Biochemist: The target is a DUF4177 domain-containing protein from Thermomonosporaceae.

Its sequence: MGQASLTGVRAKLRVRYLDWRTAYERDTVVRHLEALALELERRGWRCVRTYQEVVPVRTPLLRVYGGRMAVTLCVLAVPERRWGIHEAARGRDGFVCHCGGDAALVVDRFLRRG

The starting minibinder: SKEKREFIKEHAKPFLDYLSEEEKEEILEMFKKTNDKTIKKALSKLLKKLKNEDHIFDAMLLYIVLYLRANQ

This is the structural model for those sequences.
């Protein structure tokens, strides 16, 4: 095993740490998703919230519908103690923007492009 | 300080429970040439900083190694 392999292990564990933080701070994730959902609904999108189902056994997700479009969003912990809105199907590769600020505007534009 | 040490302890245990057995072995392997005294000293230095998330992550790893070794 070379030093690159140990560096790879540390990098992998760092991602696992962020995934753990996402699960551990579920209430924070839900608050960010709800804030996003309310703003998207004001902009005309229809949102379905997995975290408000009778049996809340799933990862918190926000399903967004408009016209023929359907996209599922999630919030994940990202570096620097921030939270990122992601296209759920792409996992961490689906980063759209950080939570807060003008996130709803950025997400609205993201949804309209595709 | 005691508060920062307790913070790391409180969060390291749930993080450890989240990891697979393979991941726990990878952590042990990363530090296998470093004795507990050296790890404890490094942890103490990190606890004085804790400025950013990488410091917290690193402190949690050091705590986990000590915990796993104590419970082997």
């Amino acid at each position: 095993m070379g030093q690159a392999s140990l560096t790879g292990v540390r990098a992998k564990l760092r991602v696992r740490y962020l995934d753990w933080r996402t699960a551990y701070e579920r209430d924070t994730v839900v608050r960010h998703l709800e804030a996003l959902a309310l703003e998207l609904e004001r902009r005309g999108w229809r949102c379905v919230r997995t975290y408000q189902e009778v049996v809340p056994v799933r990862t918190p997700l926000l399903r967004v519908y408009g016209g023929r479009m359907a996209v599922t969003l999630c919030v994940l912990a990202v570096p620097e103690r921030r939270w990122g809105i992601h296209e759920a199907a792409r996992g961490r590769d689906g980063f759209v923007c950080h939570c807060g600020g003008d996130a709803a505007l950025v997400v609205d534009r993201f949804l309209r492009r595709g | 300080s005691k508060e920062k040490r307790e913070f790391i302890k409180e969060h390291a245990k749930p993080f450890l429970d989240y990891l697979s057995e393979e991941e726990k072995e990878e952590i042990l392997e990363m530090f296998k040439k470093t004795n507990d005294k050296t790890i404890k000293k490094a942890l103490s230095k990190l606890l004085k900083k804790l400025k950013n998330e990488d410091h917290i992550f690193d402190a949690m790893l050091l705590y986990i190694v000590l915990y796993l070794r104590a419970n082997q």

All structures and binding outcomes here are predictions from modelled target–binder complexes, not measurements.

How does the binder fare with P14M/E23D/E53I?

Structural biologist: It ranks lower than the start, which remains our reference. In binder helix 4, E53 forms a salt bridge with target R21 and hydrogen bonds to Y17 and the backbone of E80 and R81. Isoleucine merely rests against Y17. Binder M14 and D23 preserve their positions' contacts, so E53I is the likeliest cause, although binder Y18 also loses its backbone hydrogen bond to target R16.

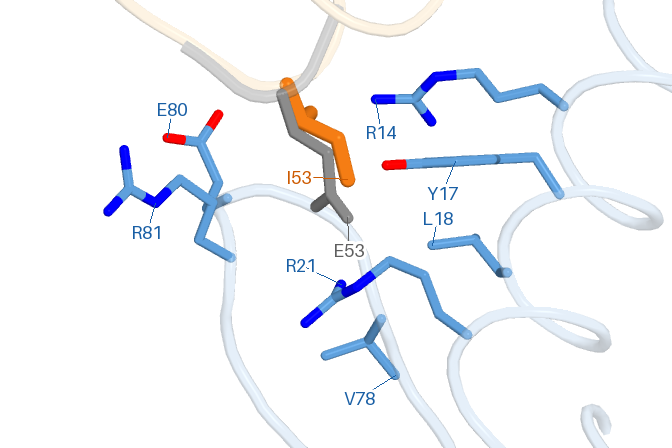
E53I near target Y17, R21, E80 and R81, with the old side chain gray, the new one orange and target residues blue. Each close-up shows one of several predicted models, with close polar atoms joined by dashes; the text goes by what most predictions agree on, which may be fewer bonds.

Biochemist: What about H11R/Y18F/E26N?

Structural biologist: The calculation strongly disfavors it. In helix 1, position 11 leaves target W20 and Y24, placing its new positive charge near target R81. Binder F18 loses contact with target D19 and the backbone hydrogen bond to R16. In helix 2, neutral N26 gives up the salt bridge to target K12. Any of these could contribute.

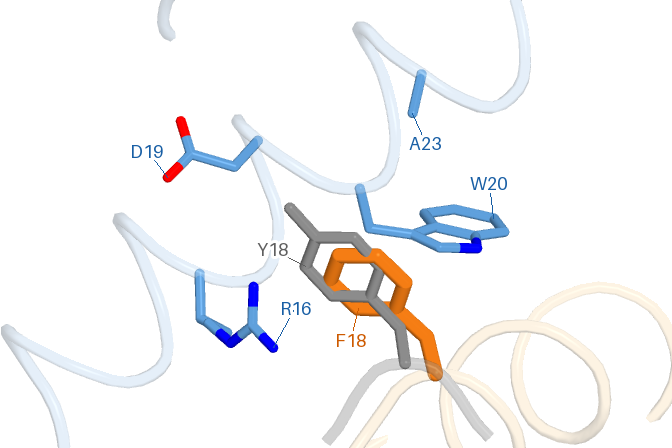
Y18F beside target R16, D19 and W20.

Biochemist: And F15L/E26A/D54M?

Structural biologist: That variant ranks far lower and cannot be placed reliably on the target. In the reference, binder F15 lies against target R16, Y17 and W20, while E26 and D54 pair with target K12 and R14. Removing the ring and both charges plausibly costs packing and electrostatic attraction together.

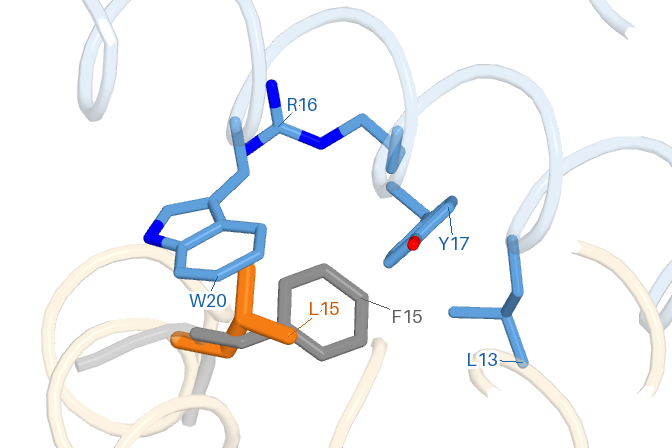
F15L overlaid on the reference pose, near target R16, Y17 and W20.

Biochemist: What does F15Y/E53Y/D58N do?

Structural biologist: It is predicted to impair binding severely. No dependable arrangement emerges, so I can only reason from the old contacts. The edits remove the acids facing target R21 and R10 and add a hydroxyl to the binder's F15 ring.

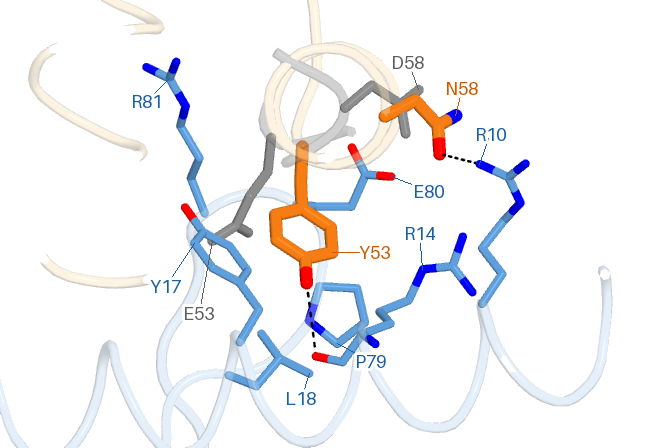
E53Y/D58N with target R10, Y17 and R81.

Biochemist: How about L19F/M60L?

Structural biologist: The modelled interaction gets much weaker, and the binder's placement is uncertain. Its loop residue L19 only grazes target L13 and R16, while its M60 sits against target Y17 and W20. A ring may crowd the loop, or branched leucine may fit less well than flexible methionine.

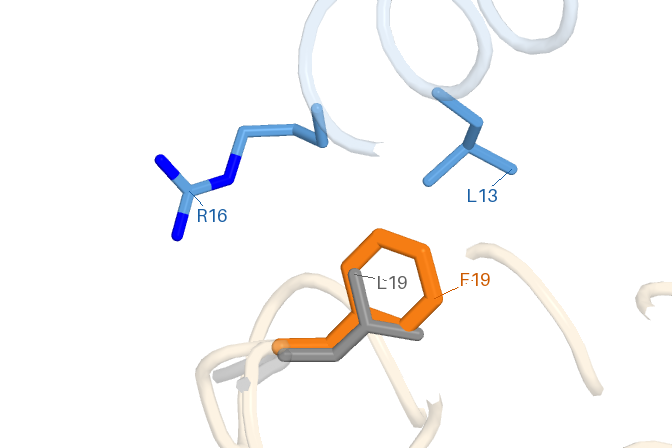
L19F near target L13 and R16.

Biochemist: What happens with R5Y/N52T?

Structural biologist: The ranking is essentially unchanged, so the reference stays. Neither position, in helix 1 and a loop respectively, touches the target steadily before or after. Binder H11 loses contact with target Y24, and binder E23 with target L13, at no apparent cost.

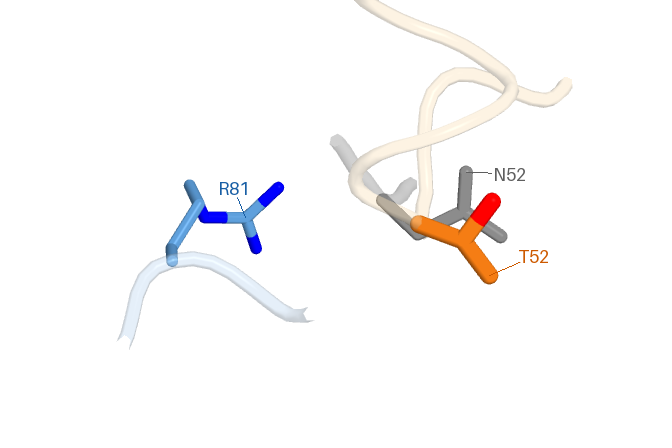
N52T with target R81.

Biochemist: And E26D/I56V/F57N?

Structural biologist: This ranks far lower. In helix 4, the F57 ring spans target R10, L13, R14 and Y17, whereas small, polar asparagine reaches only L13. The shorter D26 loses the salt bridge to target K12. Although V56 now leans on target Y17, the binder shifts and its P14 leaves target W20 and Y24. Both the missing ring and the missing bridge are suspects.

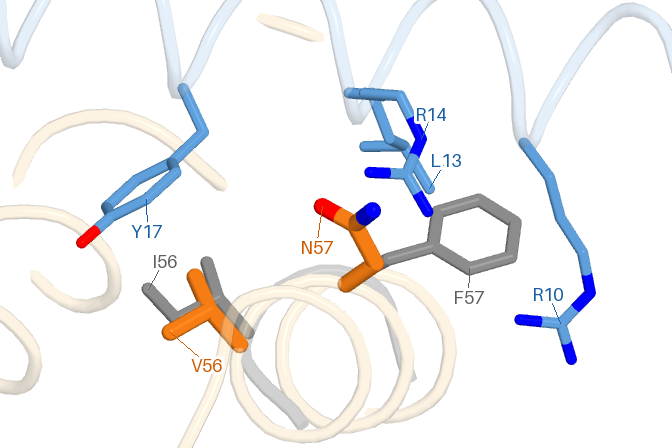
F57N/I56V near target L13 and Y17, with the old binder overlaid on the variant's pose.

Biochemist: How does E53L/F57Y compare?

Structural biologist: It is heavily disfavored by the calculation, with no trustworthy geometry to inspect. Leucine cannot reproduce the polar bonds of binder E53, and tyrosine's hydroxyl may be awkward where F57 sits. Their effects cannot be separated here.

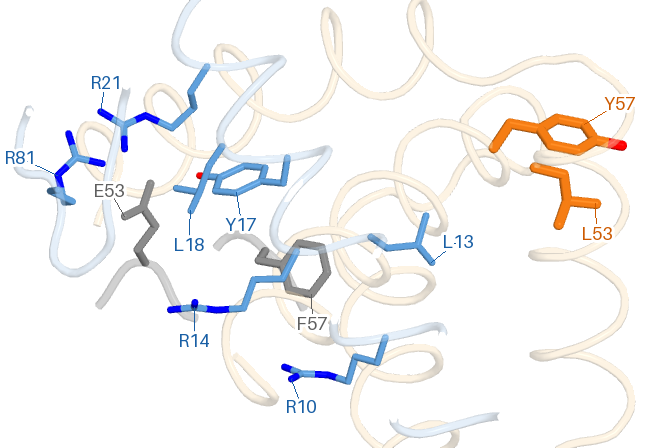
E53L/F57Y overlaid on the reference pose, near target R14, Y17 and R21.

Biochemist: What about P14S/M30L/L62I?

Structural biologist: It is predicted to improve binding and becomes the reference. In helix 1, S14 keeps proline's contacts with target W20 and Y24 and adds a hydrogen bond to W20. In helix 2, L30 still covers the target's hydrophobic L6 and V9, though no longer R10. Binder I62 makes no lasting contact. The hydrogen bond is an appealing explanation, but the three edits arrive together.

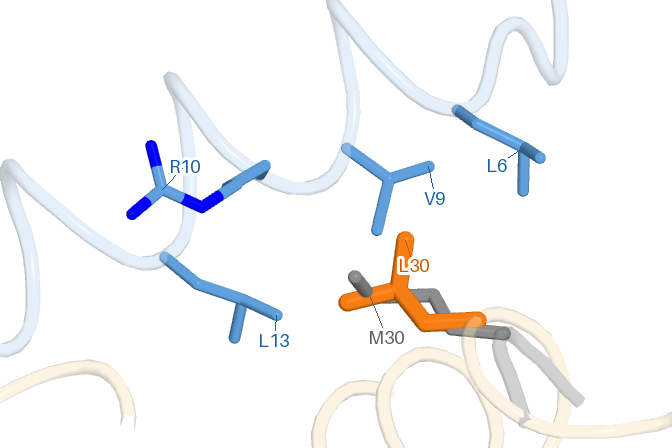
M30L beside target L6, V9 and R10.

Biochemist: On that reference, what does H11R/E23D/K49N do?

Structural biologist: It ranks about level and is not kept. Binder R11 stays against target W20 and Y24, D23 retains the salt bridge to target R16, and position 49 has no steady contact. Binder Y18 loses its hold on target R16, perhaps offset by a new salt bridge from binder E22 to target K12.

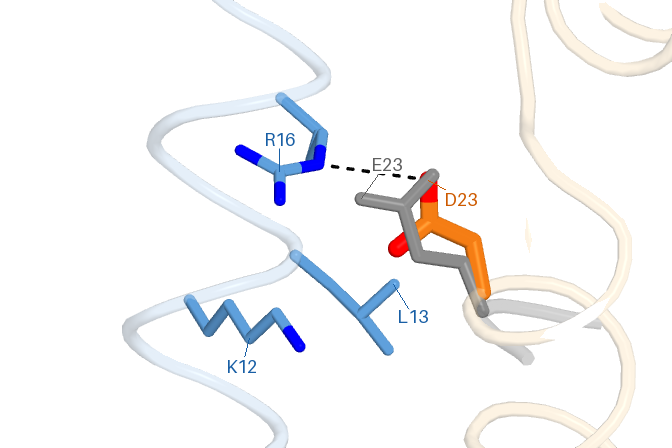
E23D near target K12, L13 and R16.

Biochemist: And Y18A/E23F/M60I?

Structural biologist: The modelled interaction weakens sharply, leaving the binder's position unresolved. Alanine removes the ring lying across target R16, D19 and W20, phenylalanine removes the charge paired with R16, and isoleucine puts a branched side chain where methionine meets target Y17 and W20. Each could hurt.

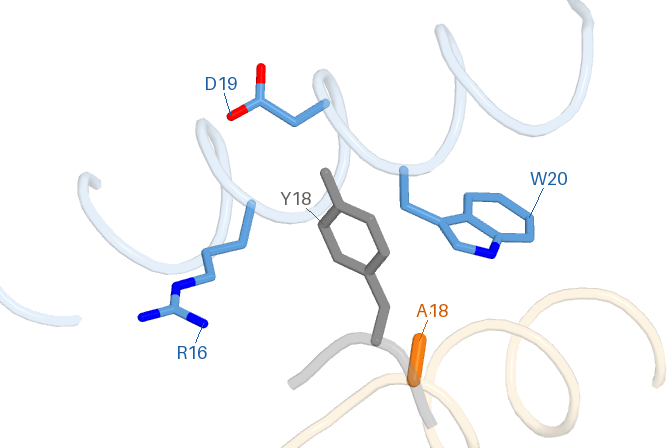
Y18A with target R16, D19 and W20.

Biochemist: How does S14G/E53L/F57V fare?

Structural biologist: It ranks lower. Glycine makes a backbone hydrogen bond to target W20 but loses serine's packing. Binder L53 trades its polar bonds for nonpolar contact with target R14, Y17, L18 and P79, and the small V57 reaches only target R14. Fresh contacts, including a hydrogen bond from binder H11 to target Y17, apparently fail to compensate.

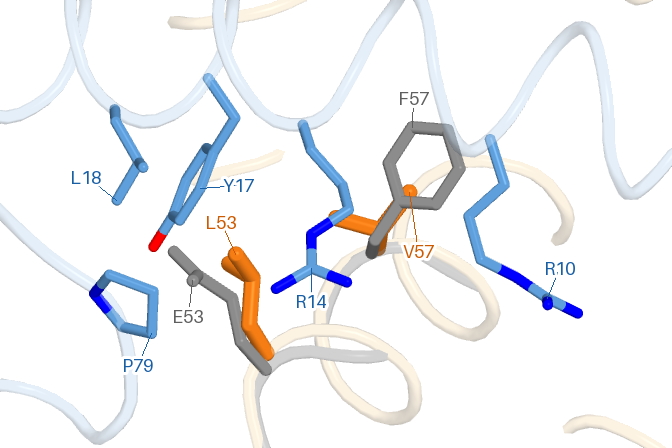
E53L/F57V near target R14, Y17 and L18, with the old binder overlaid on the variant's pose.

Biochemist: What happens with H11R/Y18F?

Structural biologist: The calculation favors this pair, and it is carried into the reference. Binder R11 lies against target W20 and Y24, as histidine does. F18 keeps tyrosine's contacts with target R16, D19 and W20, including the backbone hydrogen bond, so the hydroxyl seems dispensable. Arginine often interacts well with aromatic rings, but the unchanged contacts do not explain the gain. The result casts suspicion on E26N in the earlier variant containing this pair, though the background also differs.

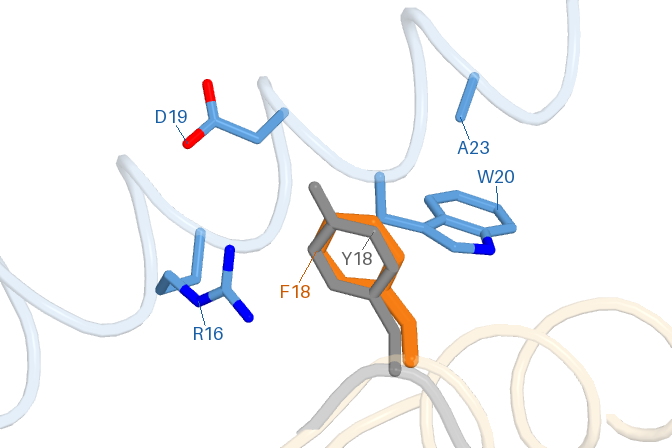
Y18F alongside target R16, D19 and W20.

Biochemist: What about R11M/F57Y?

Structural biologist: Predicted binding is greatly impaired. The binder sits differently, with M11 making no steady contact and Y57 meeting target V9, K12 and R16 instead of phenylalanine's partners. Both variants containing F57Y fare badly, suggesting that the hydroxyl does not suit the original site, although neither isolates it.

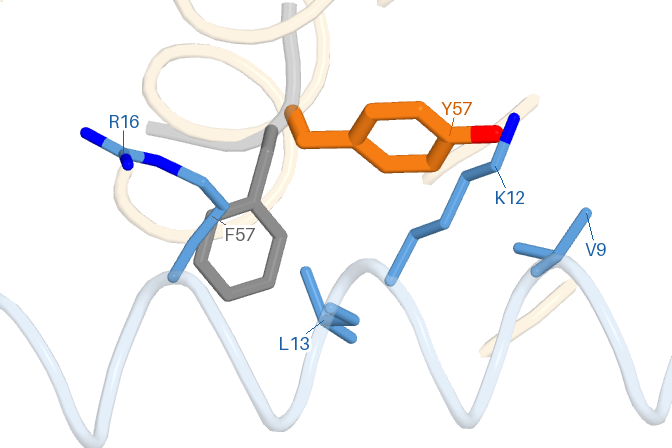
F57Y near target V9, K12 and R16, with the old binder overlaid on the variant's pose.

Biochemist: And F15R/D54G/M60T?

Structural biologist: It ranks far below the reference, without a credible docked arrangement. Charged or polar side chains replace the hydrophobic ones facing target Y17 and W20. Glycine removes the acid paired with target R14 and may also loosen helix 4.

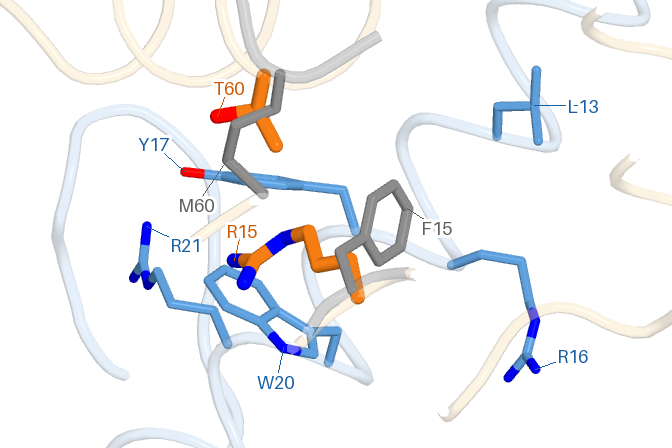
F15R/M60T overlaid on the reference pose, near target R16, Y17 and W20.

Biochemist: How does F15Y/E26K/E53A compare?

Structural biologist: The modelled interaction is much weaker. Binder Y15 keeps the ring's contacts and adds hydrogen bonds to the backbone of target L13 and Y17. However, K26 cannot form a salt bridge with target K12, and A53 retains only a contact with target R81. The lost acids seem the likelier cause.

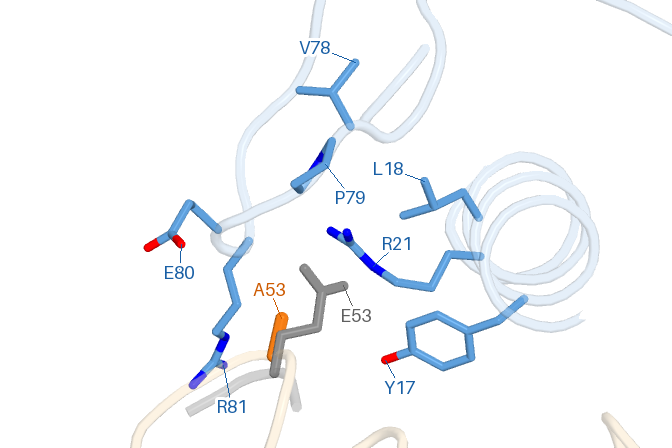
E53A with target Y17, R21, E80 and R81.

Biochemist: Which design is best overall?

Structural biologist: The one carrying H11R/P14S/Y18F/M30L/L62I. It ranks far higher than the start, and its interface is predicted with confidence.

Its sequence: SKEKREFIKERAKSFLDFLSEEEKEEILELFKKTNDKTIKKALSKLLKKLKNEDHIFDAMLIYIVLYLRANQ

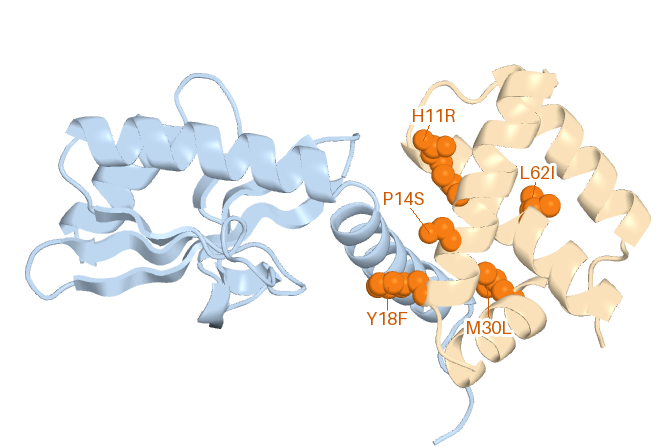
The whole final complex, with the target pale blue, the binder pale orange and side chains that differ from the start as orange spheres.

Biochemist: So what does this target want from a binder?

Structural biologist: The predictions favor a hydrophobic center bordered by acids. Binder F15, F18, I27, F57 and M60 supply aromatic and aliphatic surfaces around target L13, R16, Y17 and W20, while binder L30 covers target L6 and V9. Beside target W20 and Y24, the favored design has arginine at 11 and a small hydrogen-bonding serine at 14. Binder E23, E26, E53, D54 and D58 pair with target R16, K12, R21, R14 and R10, respectively, with E53 also supplying hydrogen bonds.

Because the edits come in groups, advice on single positions is inference. Aspartate appears tolerable at 23, but every variant replacing binder F15, E26, E53, F57 or M60 ranks lower. The predictions argue against neutralizing or reversing the interface acids, shrinking the central rings, adding a hydroxyl at 57, or putting a branched side chain at 60.